Client: Which surface of the target does the binder cover?

Consultant: It covers an arginine-rich helix of a BLUF domain-containing protein from Acinetobacter, a neighbouring strand and part of the C-terminal region. The structures and outcomes here are all model predictions, untested by experiment.

Client: Here is the target: MLIRLCYSSKYKQGQFTLVEDIRDILVVARRFNQQHHICGVLYYADGSFFQCLEGENNTVRDLYDSILKDNRHQNVTLLKIDQIKSIKFENWTMKYVESSNPIKSFFKKLNFGSFVPEQLDFKQLDQTLDLLYTEREQLFYSDLSDKNRIFSHYF

And the starting minibinder, with 66 residues in three helices: NQRKMTDEEYDIFYEIMMKAKKNLNLESLLQLYELIKREFSEDEDGKMFLSALEDIIKETKEKLAQ

What do the binder mutations K22E and M48K do together?

Consultant: This mutant comes out ahead in the prediction. In helix 1, position 22 gives up a hydrogen bond to target Q138 and sits near the like-charged E135, which now forms a salt bridge with binder K19. In helix 3, position 48 stops packing against target F151, as do binder Y10 and F49. These contacts don't readily explain the gain, and neither mutation can be credited alone. Both carry forward.

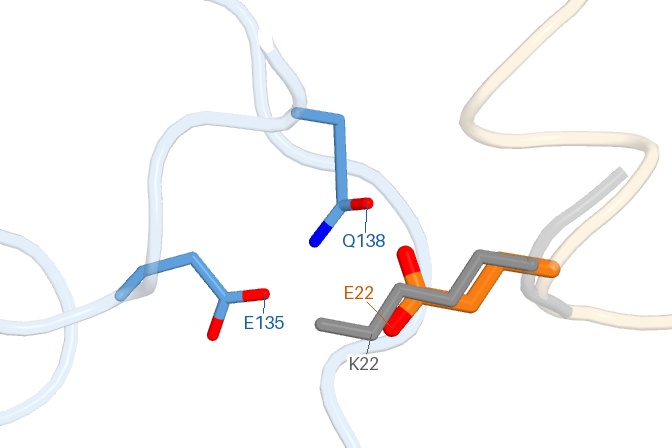
K22E near target E135 and Q138, with the old side chain gray, the new one orange and target residues blue. Dashes in these pictures mark polar contacts in a single prediction; a bond that most other predictions lack is treated as absent in the text.

Client: What about E39R with D45S, in helices 2 and 3?

Consultant: That mutant is far less likely to bind, by the model, than the best design so far. Binder E39 forms a salt bridge with target R23, despite lying near E20. Arginine makes no lasting contact, and binder L35 also leaves R23. Position 45 has no steady contact either way, so the lost bridge is the likelier cause, though the pair cannot prove it.

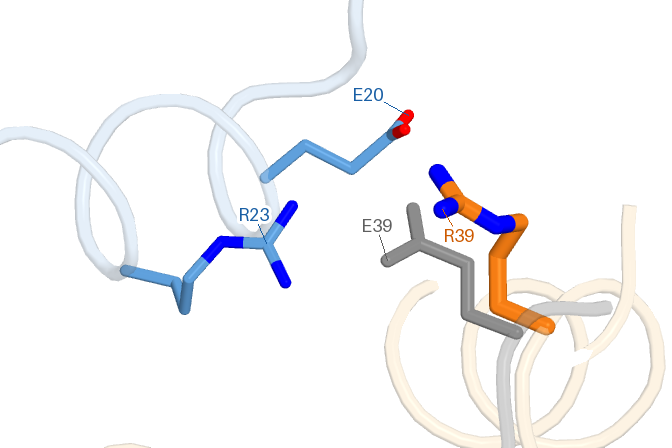
E39R with target E20 and R23.

Client: And I12M, in helix 1?

Consultant: It is expected to reduce affinity sharply. Binder I12 nestles against target L26, V27 and the aliphatic stems of R23 and R30. With methionine, the model cannot place the binder reliably. Perhaps this patch needs a compact, branched side chain rather than a long, flexible one.

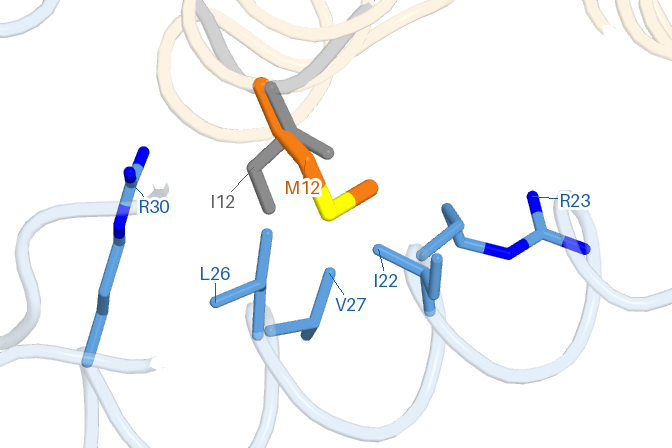
I12M overlaid on the earlier pose, with target I22, R23, L26, V27 and R30.

Client: What happens with E9I, a turn earlier?

Consultant: It falls far behind in the prediction. Binder E9 makes another salt bridge to target R23, which isoleucine cannot form, and the binding position becomes uncertain. That suggests the arginine needs an acidic partner here.

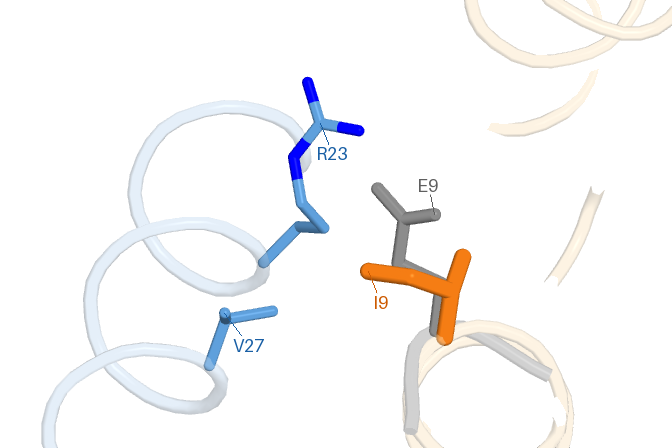
E9I overlaid on the earlier pose, with target R23 and V27.

Client: How about D11L and F13T, also in helix 1?

Consultant: The mutant is expected to be a weaker binder. D11 only grazes target R30, while leucine packs against Y141, and binder D7 and Y10 gain C-terminal contacts. But threonine loses the packing of F13 against target R23. That loss may outweigh the additions, although the two effects cannot be separated.

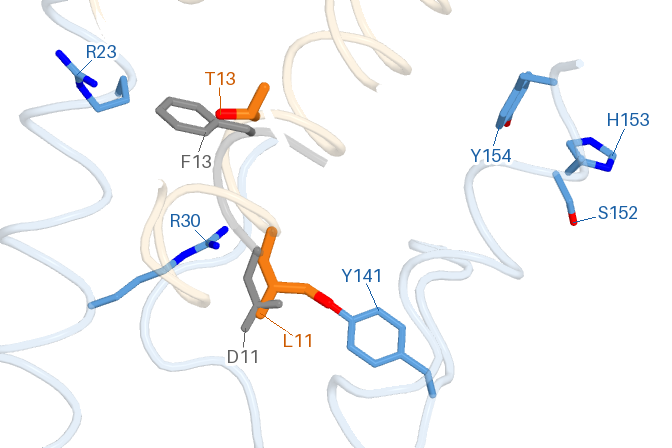
D11L and F13T, with target residues including R23, R30 and Y141.

Client: What does E39Y do?

Consultant: By the model, it is much less likely to bind. Tyrosine merely brushes target E20, the salt bridge to R23 goes, and the binder shifts, with L35 again leaving R23. Both replacements at 39 remove the negative charge, so pairing with R23 seems to matter more than any repulsion from E20.

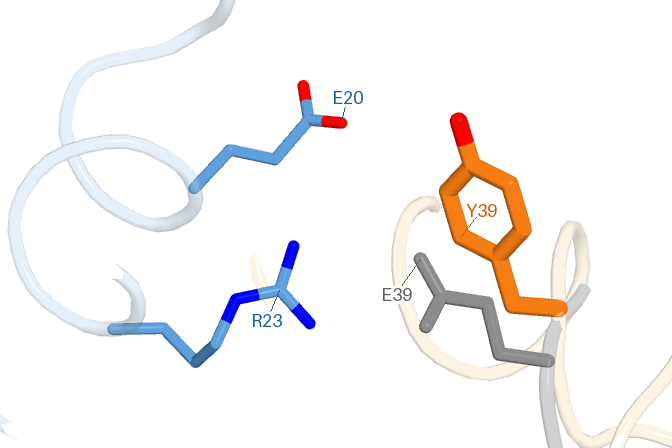
E39Y with target E20 and R23.

Client: And D11E?

Consultant: It comes out about level in the prediction. The longer acid reaches target F140, and binder Y14 picks up I150, but these additions bring no clear benefit. D11 stays.

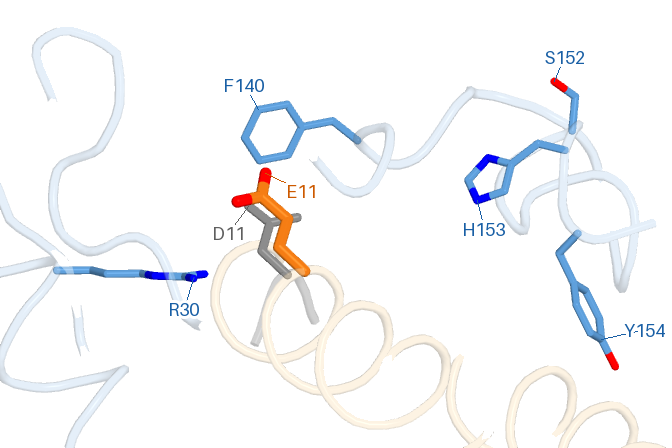
D11E with target residues including R30 and F140.

Client: What about S28A, in helix 2?

Consultant: Expected affinity is essentially unchanged. Serine and alanine both just skim target V19 and E98, so although the binder shifts, the hydroxyl appears to contribute little. S28 stays.

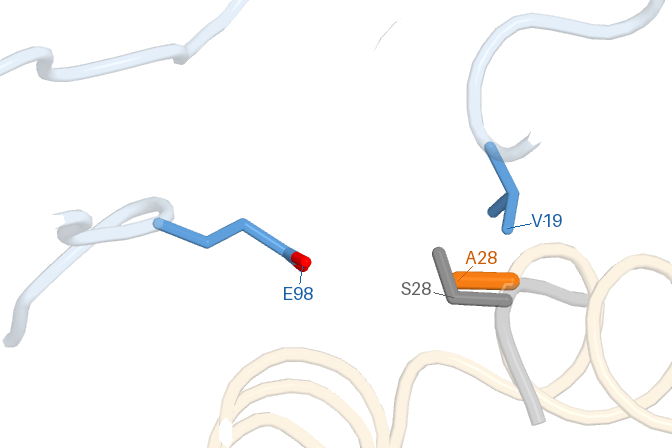
S28A with target V19 and E98.

Client: Suppose Y10L and I12M go into helix 1 together?

Consultant: That is expected to be a much weaker binder, with no trustworthy placement on the target. Y10 has no steady contact beforehand, whereas I12 is well packed. I12M alone has the same effect, so this shows only that Y10L does not rescue it.

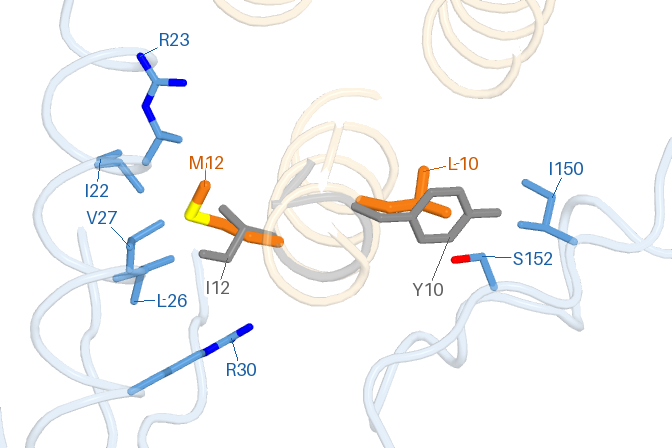
Y10L and I12M overlaid on the earlier pose, with target residues including R23, L26, V27 and I150.

Client: What about N23V in helix 1 with L32Q in helix 2?

Consultant: They come out behind in the prediction. Binder N23 hydrogen bonds to the backbone of target E98 and packs against S99; valine hardly reaches either. Q32 still meets target V19, but puts a polar group against a hydrophobic one. The binder shifts, with I16 leaving V19 and L35 leaving R23, while Y10 and F49 regain F151. Either mutation could be responsible.

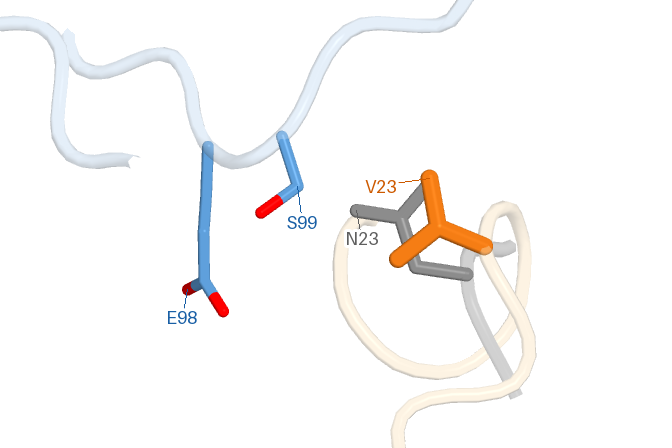
N23V with target E98 and S99.

Client: And I12W?

Consultant: Predicted affinity drops steeply, and the model finds no dependable pose. Tryptophan is probably too bulky for the space isoleucine fills against target R23, L26, V27 and R30. As with methionine, being hydrophobic seems insufficient without the matching shape.

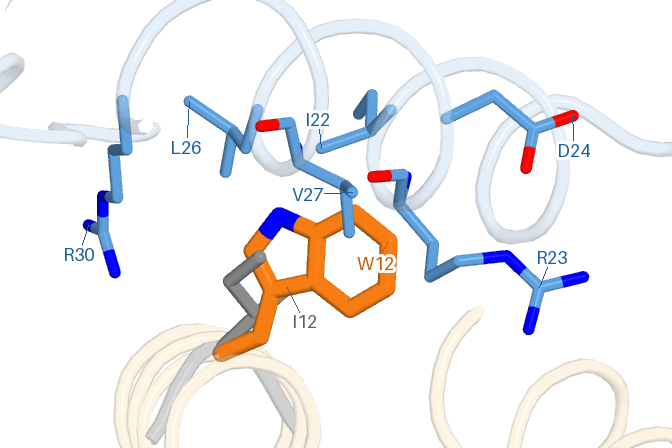
I12W overlaid on the earlier pose, with target residues including R23, L26, V27 and R30.

Client: What does A52S do in helix 3?

Consultant: It is expected to enhance affinity. Alanine has no lasting contact here, and serine only grazes target L144, but the binder shifts. Its D7 gains a salt bridge with R149, while Y10 packs against R149 and hydrogen bonds to the L144 backbone. The benefit is therefore probably indirect. A52S joins the best design so far.

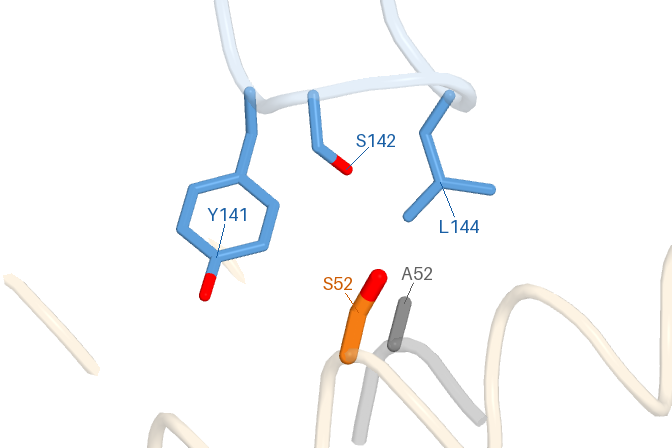
A52S with target Y141, S142 and L144.

Client: And K48E, a turn earlier?

Consultant: By the model, this mutant is less likely to bind. K48 lightly touches target D143 and L144. Glutamate packs against F151 instead, as do binder Y10, M17 and F49 in the shifted pose. Meanwhile Y10 loses its hydrogen bond to the L144 backbone, and D11 loses F151 and the S152 backbone. The new packing apparently does not repay those losses.

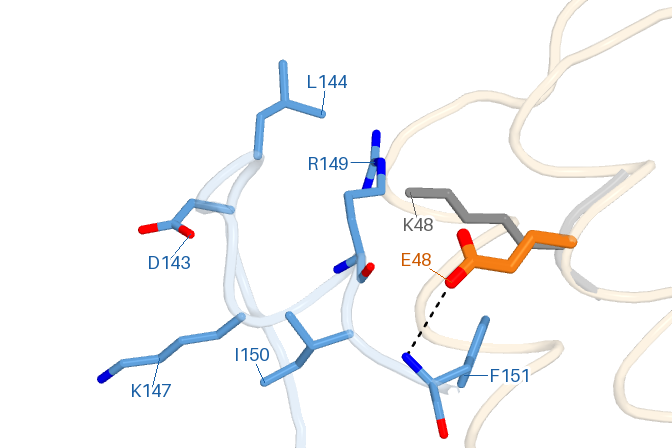
K48E with target residues including D143, L144 and F151.

Client: What about K21L in helix 1 with K48M?

Consultant: The pair is expected to reduce affinity. Position 21 stays clear of the target either way. Methionine packs against target F151, while binder D11 loses that contact and its hydrogen bonds to S152. The resemblance to K48E suggests lysine suits position 48 by staying off F151, though K21L may contribute.

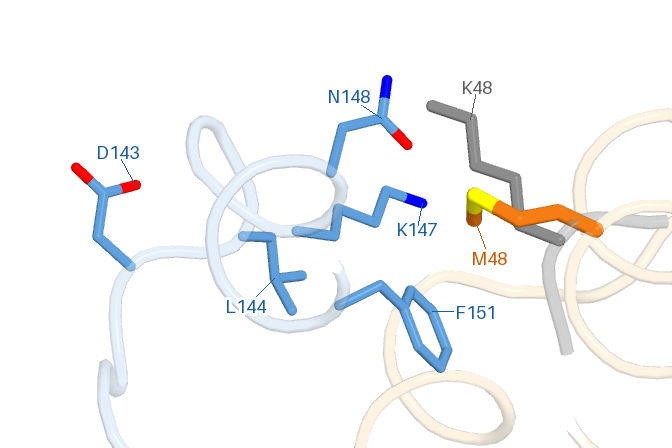
K48M with target residues including D143, L144 and F151.

Client: How does K19Q fare, in helix 1?

Consultant: It is expected to be a stronger binder. Lysine's salt bridge to target E135 gives way to hydrogen bonds with the backbone of Y96 and E98 and with R136, plus packing against V97 and R136. An amide can both donate and accept hydrogen bonds, which plausibly suits this strand. The binder shifts, and its Y10 and Y14 leave L144. K19Q carries forward.

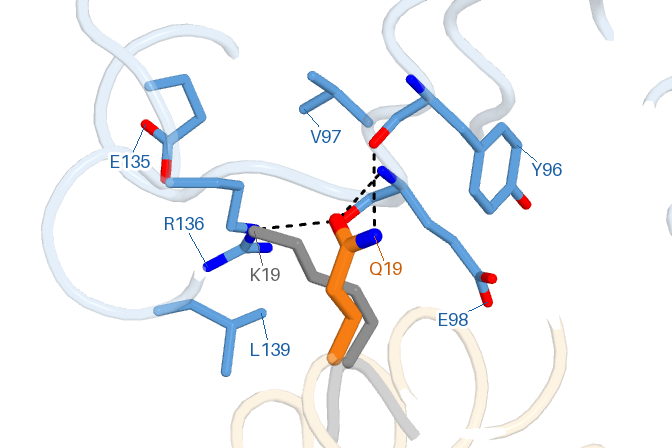
K19Q with target residues including Y96, V97, E98, E135 and R136.

Client: And N23L?

Consultant: It comes out behind in the prediction. Leucine packs against target E98 and S99 but cannot make asparagine's hydrogen bonds to their backbone. The binder shifts and Q19 loses R136, although Y14 gains F151 and I16 gains Y96. Together with the N23V mutant, this suggests the position needs polar bonding.

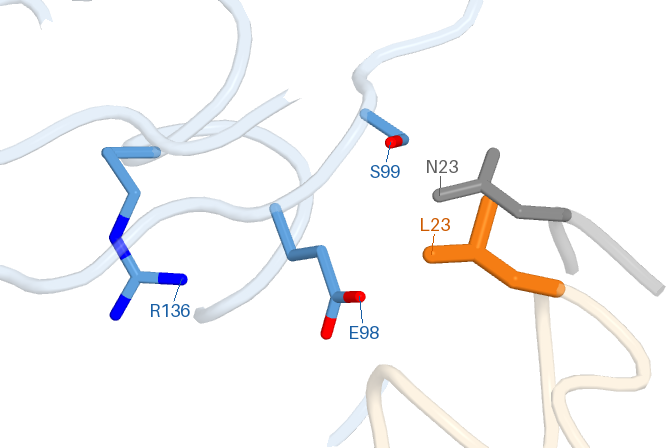
N23L with target E98, S99 and R136.

Client: Which design is best overall?

Consultant: The one with K19Q, K22E, M48K and A52S. It comes out far ahead of the start in the prediction, with a confidently modelled interface: NQRKMTDEEYDIFYEIMMQAKENLNLESLLQLYELIKREFSEDEDGKKFLSSLEDIIKETKEKLAQ

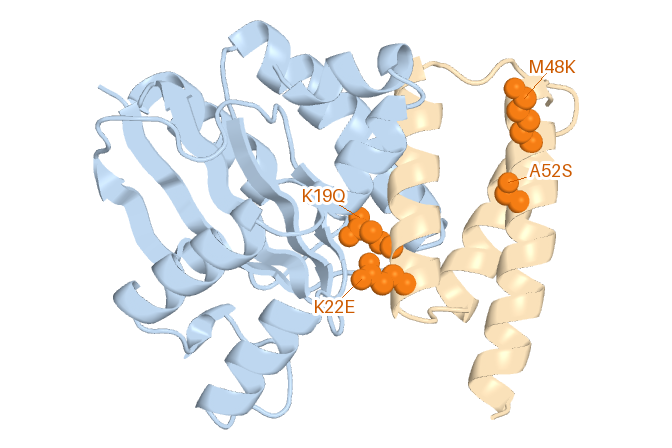
The final complex, with the target pale blue, the binder pale orange and the changed side chains as orange spheres.

Client: So what does this target want from a binder?

Consultant: The predictions favor a compact, branched isoleucine at binder position 12, against target R23, L26 and V27. They favor acids at 9 and 39 to pair with R23, probably helped by packing from F13 and L35. At 19 and 23, they favor amides that hydrogen bond to the target backbone around E98. Serine at 52 and lysine at 48 seem to help indirectly.

In the final model, binder I16, Q31 and L32 also cover target V19, and further acids pair with R30, R31, R136 and R149, though these contacts are not examined individually.

The predictions argue against methionine or tryptophan at 12, losing the acid at 9 or 39, hydrophobic replacements at 23, and assuming that extra packing on target F151 makes a better design.